The target is a stretch of the retrovirus-related Pol polyprotein from transposon TNT 1-94 of Dendrobium, possibly a single domain of it.

Target sequence: MANVKTMVTIQLTPDNHLIWKSQLLKLFTANNFDGYLMGVVLKPQKHMLSANSSVVMNPLYTSWLLVDQHLASALYSTISPSLLPYVLNLETTHDIWLAIERRLQSTNRSRLLQLKNELHQLQLGDQTMF

The site combines a helical surface with an adjoining loop. On the helices, the target's hydrophobic L18, L25 and M38 lie among polar S22 and T29 and charged K21, K26 and D34, while the loop runs from G39 to L42. The binder is a nanobody of 116 residues.

Starting nanobody: QVQLVESGGGLVRTGGSLRLSCAASGSTDGIAFFKWYRQAPGLQREWIATIFGDGFVIYASSVEGRFTGSRENEETVYLYLNNLEPEDTAVYYCEVLIRGRGQSYWGQGTQVTVSS

Here is the predicted structure of the unmutated complex.
Amino acid sequence: MANVKTMVTIQLTPDNHLIWKSQLLKLFTANNFDGYLMGVVLKPQKHMLSANSSVVMNPLYTSWLLVDQHLASALYSTISPSLLPYVLNLETTHDIWLAIERRLQSTNRSRLLQLKNELHQLQLGDQTMF
Amino acid sequence: QVQLVESGGGLVRTGGSLRLSCAASGSTDGIAFFKWYRQAPGLQREWIATIFGDGFVIYASSVEGRFTGSRENEETVYLYLNNLEPEDTAVYYCEVLIRGRGQSYWGQGTQVTVSS
């Protein structure tokens, strides 16, 4: 993840969440890691049933864990010291993401909804003048 | 089984606008996000926008400021195309990503043609 510092130029603080979110999501999307971040690529079960119903190690678990650990490290590198205590003991990149979003999301969601409503009202206003 | 249908494409003059839609149906439990792509003749498919479950949207630099994505509900998203230019001519595709499915699902595309 050598590109994280180049593409995410600010550390996350409570005041810059939307800018940080945009930069982070673009970086992960460009590298095809957005599925890990958003929980689409779920952590496999550590063990699986073989054809004869024996319990064996799931090889996909080890591969997944290696990728996710690197992604989590990269994500941590973008988080300011003021927020780190809230995410330090989380295991997966998705869990870190969820913790950040839950802590900061109420402000961002309200702002996004307000902007969408204002855009919609402007479009309706233009139509109703005719 | 998941089916995606894109719609809203058409012929428009330079500077015009269109609204594309993408509707998912079938076994759609757990949709995480939608992605929009386009493919111009002779070129590779290009990612242009991702619409997340909370309504947040990111854009490729080639379309940022002109295109707007939105989420109507869990199964339907829109892409508003504004200030269209001839280089925006392409088939536009939608992809849906669903938690735990191990694959993504694609629509057949909708044609957008921008004339001079």

Residues are numbered sequentially along each chain, not by an antibody scheme, and every replacement is in the binder. All structures and outcomes here are computed, so they are plausible predictions that no measurement has confirmed.

Q: The binder's F56 in CDR2 rests against the target's L18, K21, S22 and L25, while L97 and R99 in CDR3 meet the target's V40 and G39, respectively. What does F56S+L97I+R99N do?

A: It is predicted to be severely damaging, and the starting design stays. No reliable pose emerges. Serine probably cannot cover the helical surface that the phenyl ring occupies, although any of the three replacements could contribute.

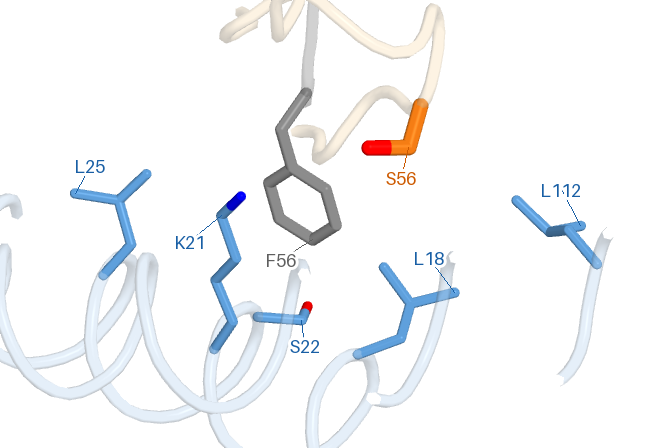
F56S beside the target's L18, K21, S22 and L25, with the old side chain in gray, the new one in orange and target residues in blue. Dashes in these pictures mark polar contacts in a single prediction; only those that persist from model to model count as bonds in the text.

Q: In CDR2, G55 has no lasting contact and Y59 grazes the target's K26, while the binder's R99 leans on the target's G39. How does G55E+Y59E+R99L fare?

A: It underperforms the starting design by a wide margin in silico, and the nanobody cannot be placed with confidence. Adding two acids and removing an arginine makes the binder more negative, which may upset the interface, but the contacts do not single out a cause.

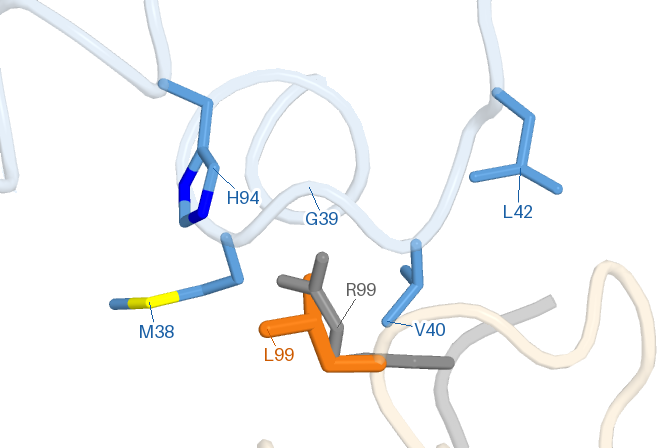
R99L with the target's M38, G39, V40, L42 and H94.

Q: F33 in CDR1 sits against the target's D34, M38 and V40. What follows from F33W?

A: This step is predicted to be very damaging and is dropped. The complex has no dependable arrangement. The larger indole may be hard to accommodate among the binder's present side chains, an inference that applies only to these surroundings.

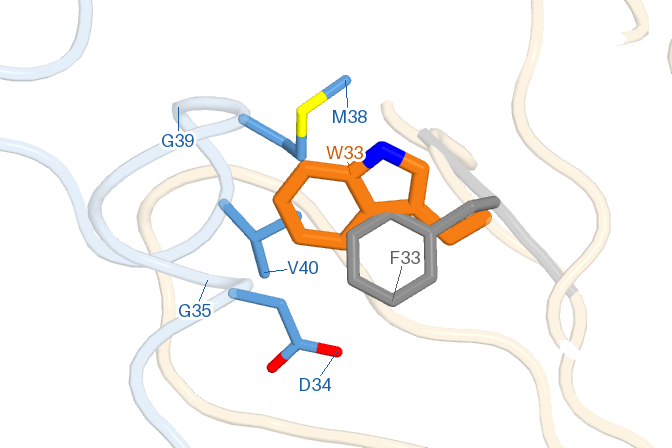
F33W laid onto the earlier design's pose, near the target's D34, M38 and V40.

Q: K35 in CDR1 forms a salt bridge with the target's D34. What happens with K35E?

A: In silico, the variant falls far below the starting design, with no trustworthy pose. Reversing the charge would set one carboxylate against another, so an attraction probably becomes a repulsion. The lysine is retained.

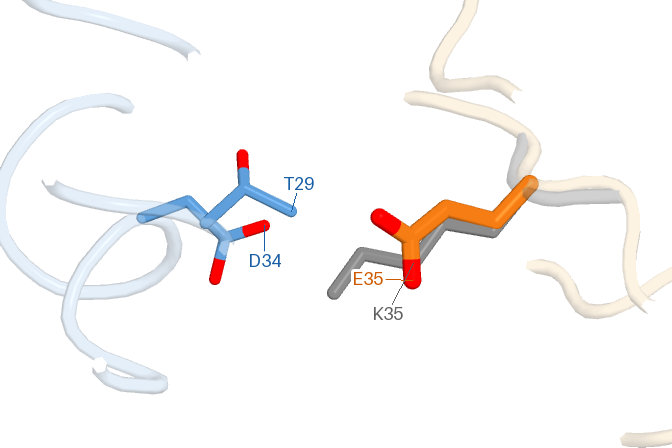
K35E laid onto the earlier design's pose, beside the target's T29 and D34.

Q: G55 in CDR2 makes no consistent contact with the target. What is the effect of G55N?

A: It is predicted to be tolerated, with essentially no change, and the starting design remains the best design so far. Asparagine finds no regular partner either, which suggests that there is room for a small polar side chain but little for it to do.

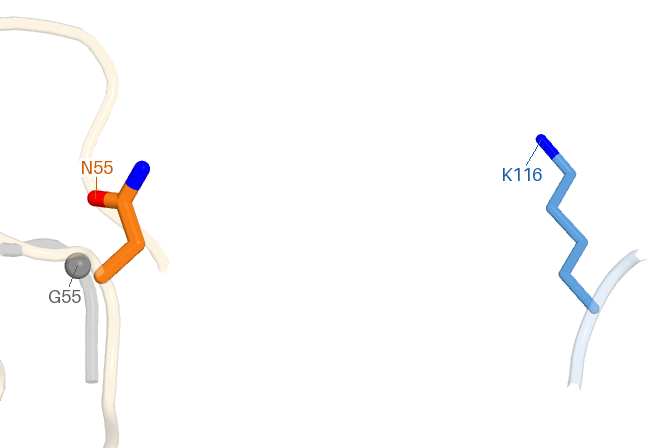
G55N with the target's K116.

Q: The binder's F52 in CDR2 covers the target's L25 and M38, its F56 lies along the helix bearing the target's L18, and G100 in CDR3 skims the target's V40 and L42. What about F52Y+F56L+G100N?

A: The combination underperforms in silico and is set aside. Y52 keeps its partners and hydrogen-bonds to the target's D34, but L56 retains only the target's K21, and N100 just brushes the loop. Hydrogen bonds also appear from the binder's T50 to the target's T29 and from the binder's Y59 backbone to the target's K26. Lost aromatic coverage at position 56 may outweigh these polar gains, though this step does not isolate it.

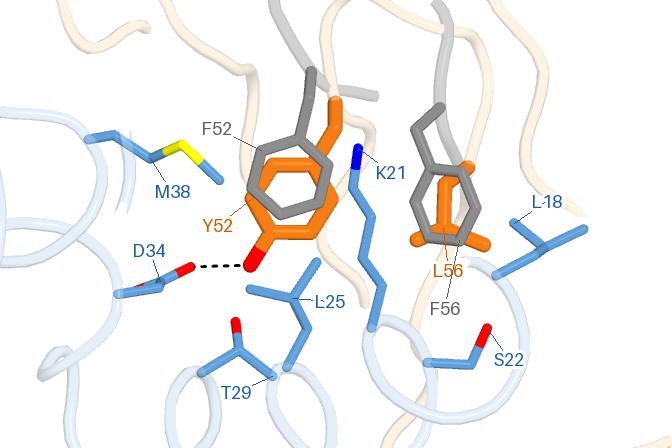
F56L and F52Y against the target's L18, K21, L25, D34 and M38.

Q: The ring of the binder's F56 spans the target's L18, K21, S22 and L25. How does F56Y compare?

A: Tyrosine is predicted to be damaging, so phenylalanine stays. The new ring touches the same residues, so the contacts do not explain the loss. One possibility is that the hydroxyl gives up water near the leucines without gaining a hydrogen bond in return.

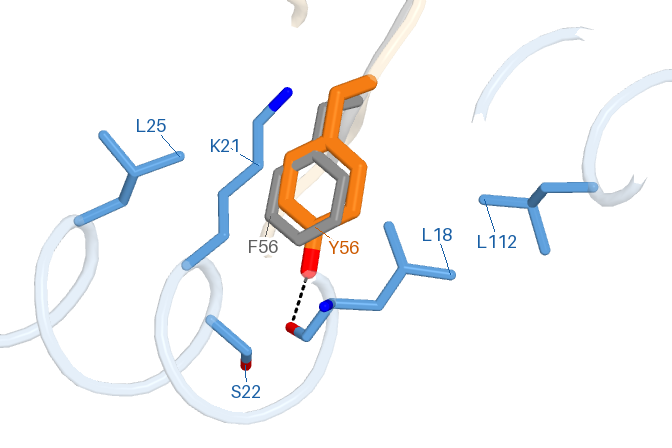
F56Y beside the target's L18, K21, S22 and L25.

Q: A32 in CDR1 and G100 in CDR3 both graze the target's V40, and the binder's F52 rests on the target's L25 and M38. What comes of A32L+F52L+G100R?

A: A large loss is predicted, and none of the three is kept. The pose becomes uncertain. Leucine at 52 removes a flat hydrophobic face, while the other replacements add bulk close to the target's loop; either effect could be responsible.

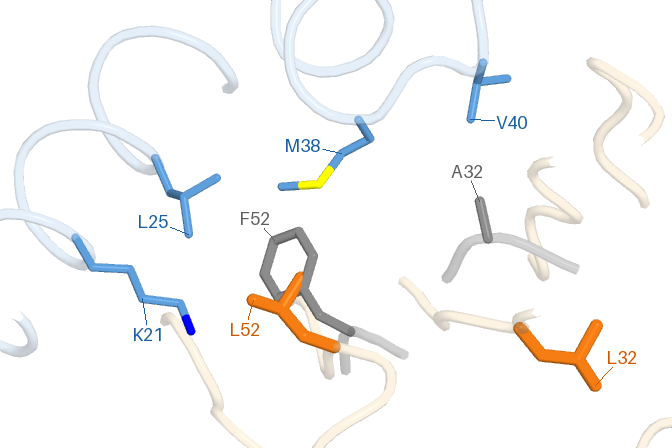
F52L and A32L with the target's K21, L25, M38 and V40.

Q: L97 in CDR3 presses against the target's V40. What does L97G bring?

A: It is predicted to be advantageous, and this variant becomes the best design so far. Glycine only brushes the target's V40, and the binder's F33 loses its contact with the target's D34, so added packing is not the explanation. Removing the side chain may instead give CDR3 the room or flexibility to settle along the target's loop.

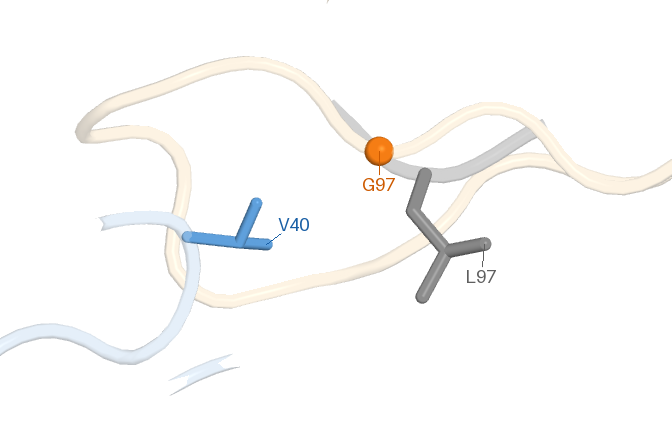
L97G next to the target's V40.

Q: With L97G in place, the binder's G100 shares a backbone hydrogen bond with the target's G39. How does G100L fare?

A: The replacement is predicted to be tolerated but brings no clear gain, so glycine stays. The backbone bond survives, and leucine adds contact with the target's L42. That contact may be too peripheral to matter, or may merely offset the loss of glycine's flexibility.

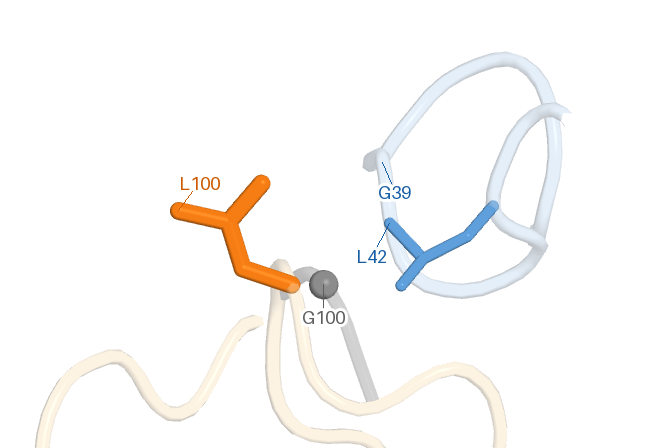
G100L by the target's G39 and L42, with the old binder laid onto the new pose.

Q: D54 in CDR2 forms a salt bridge with the target's K21 and a hydrogen bond with its Q105, close to its like-charged E101. What happens with D54E?

A: It underperforms the best design so far in silico and is not kept. Glutamate preserves the salt bridge and remains near the target's E101, but the bond to Q105 disappears. Since the charge is unchanged, the shorter reach of aspartate seems to suit this polar cluster better.

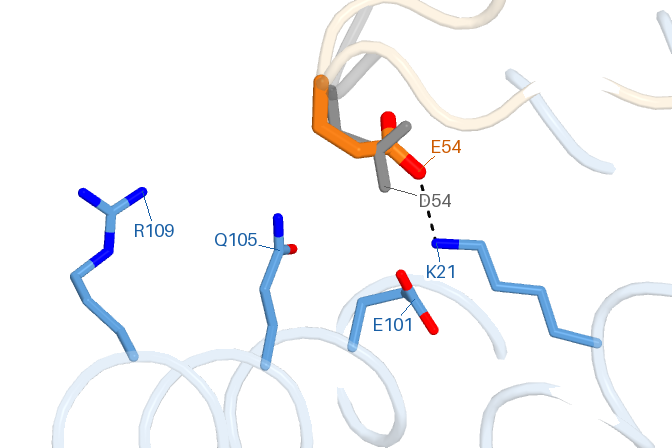
D54E among the target's K21, E101, Q105 and R109.

Q: The binder's F52 contacts the target's L25 and M38, while the binder's D54 and G100 bond to the target's K21 and G39, respectively. What does F52W+D54E+G100I do?

A: It is predicted to be highly damaging and is discarded. W52 adds contact with the target's D34, and the binder's R99 reaches the target's H94, but E54 has no stable partner. I100 loses the bond to the target's G39 and only grazes its L42, and the binder's G102 loses its backbone bond to the target's V40. The bulkier residues may together shift the nanobody enough to break polar contacts on both sides of the site.

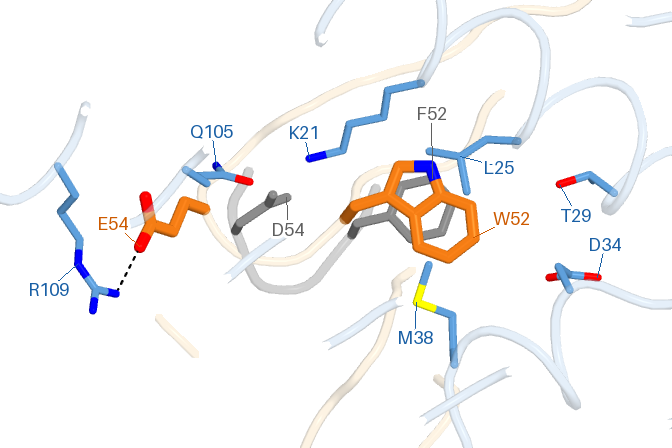
F52W and D54E with the target's K21, L25, D34, M38 and Q105.

Q: I58 in CDR2 lies against the target's L25 and K26. What is the result of I58V?

A: Valine underperforms in silico, so isoleucine remains. V58 keeps both partners and adds the target's T29, while the binder's A32 meets the target's M38. These contacts do not account for the decline; perhaps the shorter side chain fills the space less snugly.

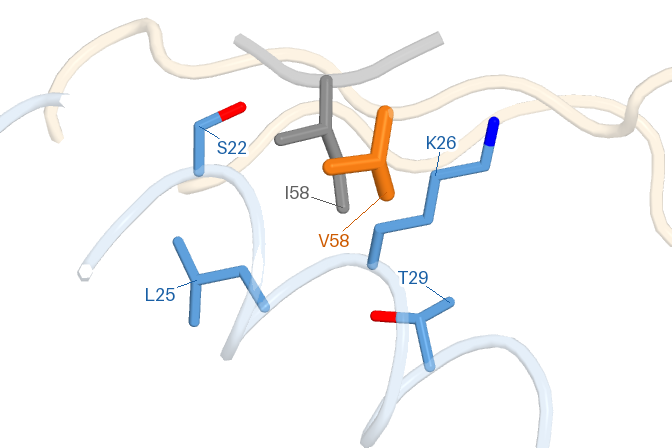
I58V beside the target's S22, L25, K26 and T29.

Q: The binder's F33 now rests on the target's M38 and V40, while G97 and R101 in CDR3 lightly touch the target's loop. How does F33Y+G97V+R101S turn out?

A: This step is predicted to be damaging and is left behind. Y33 gains a hydrogen bond to the target's D34, V97 fits against the target's V40, and S101 only skims that valine. However, the binder's G100 loses its backbone bond to the target's G39. Renewed bulk at 97 may displace CDR3, which would agree with the L97G result, but the other replacements could share the blame.

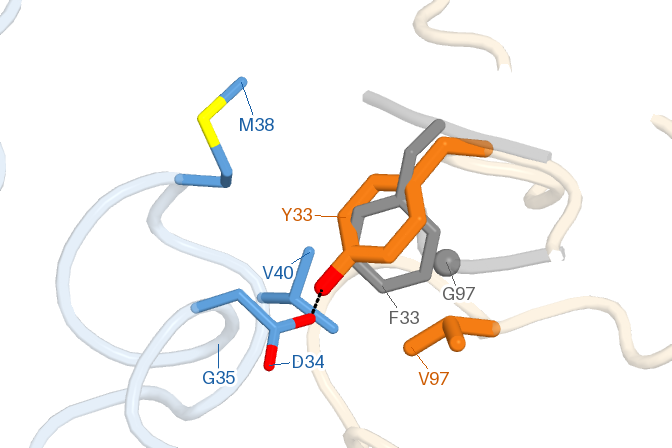
F33Y and G97V with the target's D34, G35, M38 and V40.

Q: The binder's F56 now covers the target's K21, S22 and L25, while Y59 in CDR2 and I98 in CDR3 brush the target's K26 and V40, respectively. What follows from F56Y+Y59Q+I98E?

A: The variant underperforms badly in silico and is rejected, with no convincing placement on the target. F56Y is unfavorable alone in the starting design, and a new charge near the target's hydrophobic V40 may add to the cost.

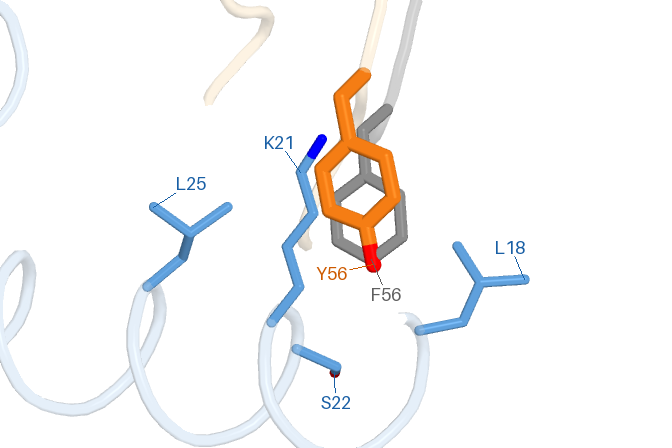
F56Y against the target's L18, K21, S22 and L25.

Q: With the binder's F56 still on the target's K21, S22 and L25, what does F56W do?

A: Tryptophan is predicted to be damaging and is not adopted. It keeps those partners and reaches the target's L18, and the binder's I58 picks up the target's T29. Wider contact does not explain a loss, but with tyrosine also underperforming, this surface appears to prefer the size and nonpolar character of a plain phenyl ring.

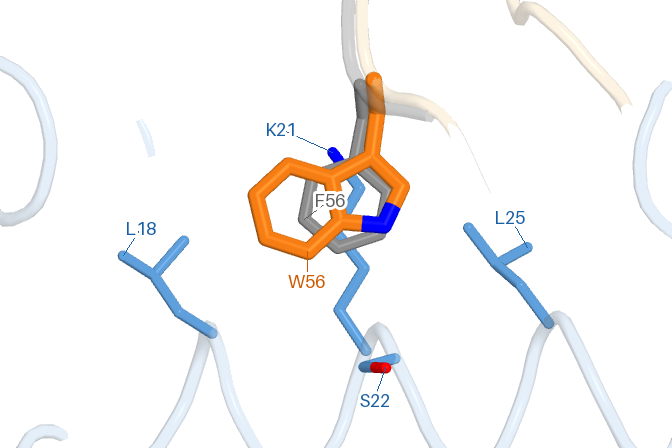
F56W against the target's L18, K21, S22 and L25.

Q: R99 in CDR3 now makes only glancing contact with the target's M38, G39, V40 and H94. How does R99Y fare?

A: It outperforms the best design so far in silico and is carried forward alongside L97G. Tyrosine settles against the target's G39, L42 and H94, and the binder's R101 gains a backbone hydrogen bond with the target's V40. A rigid ring probably fits this surface better than flexible arginine and helps the two backbones align.

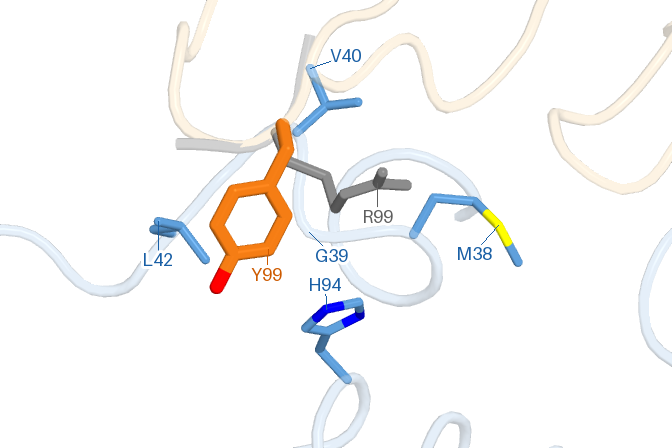
R99Y among the target's M38, G39, V40, L42 and H94.

Q: D29 in CDR1 has no regular target partner, the binder's F33 meets the target's M38 and V40, and the binder's F52 meets the target's L25 and M38. What comes of D29F+F33W+F52Y?

A: The combination is predicted to be advantageous, and all three are kept. W33 spreads across the target's D34, G35, M38 and V40, Y52 holds the same partners as before, and F29 makes no lasting contact. Broader coverage by the indole is a plausible cause, though no replacement is isolated. Because F33W alone is very damaging in the starting design, its value seems to depend on its neighbors, perhaps on space freed by L97G.

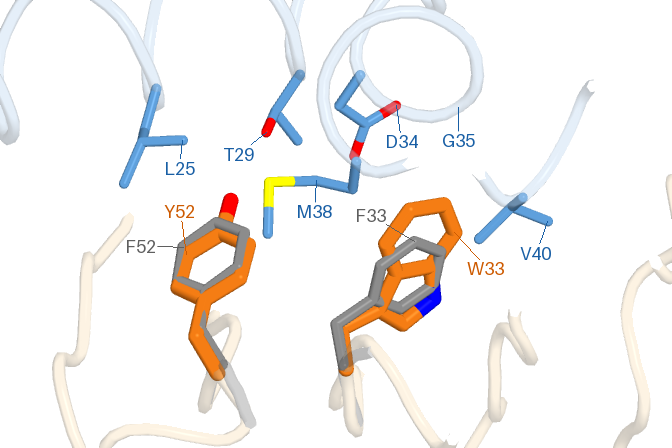
F33W and F52Y by the target's L25, D34, G35, M38 and V40, with the old binder laid onto the new pose.

The best design overall carries D29F+F33W+F52Y+L97G+R99Y. It far outperforms the starting nanobody in silico, and its interface is predicted with confidence.

Final nanobody: QVQLVESGGGLVRTGGSLRLSCAASGSTFGIAWFKWYRQAPGLQREWIATIYGDGFVIYASSVEGRFTGSRENEETVYLYLNNLEPEDTAVYYCEVGIYGRGQSYWGQGTQVTVSS

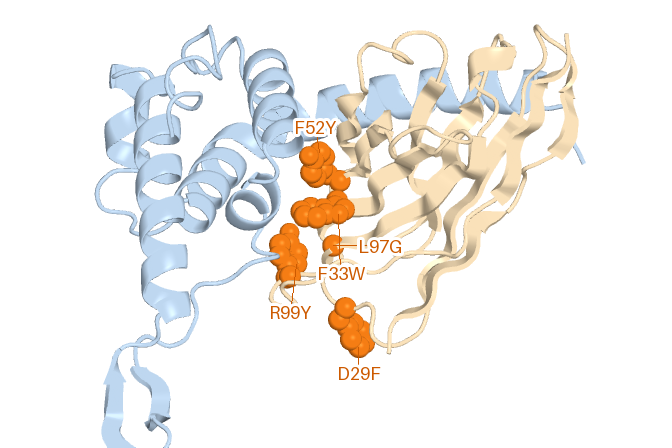
The whole final complex, with the target in pale blue, the binder in pale orange and side chains that differ from the start as orange spheres.

For this target, the predictions favor an aromatic center flanked by matched charges. On the helices, they favor phenylalanine at binder position 56, isoleucine at 58 and tyrosine or phenylalanine at 52, all gathered around the target's L25, with framework W47 on the target's T29. The binder's K35, D54 and framework E64 pair with the target's D34, K21 and K26, respectively. Along the target's loop, glycine at binder position 97 and tyrosine at 99 are favored, with the backbone of binder residues 100 to 102 bonding to the target's G39 and V40. Tryptophan at binder position 33 is favored only in the company of the other retained replacements.

The predictions argue against reversing the binder's charge at 35, lengthening the acid at 54, shortening the side chain at 58 or exchanging the phenyl ring at 56. They also disfavor combinations that gain side-chain contacts while losing the backbone bonds between CDR3 and the target's loop.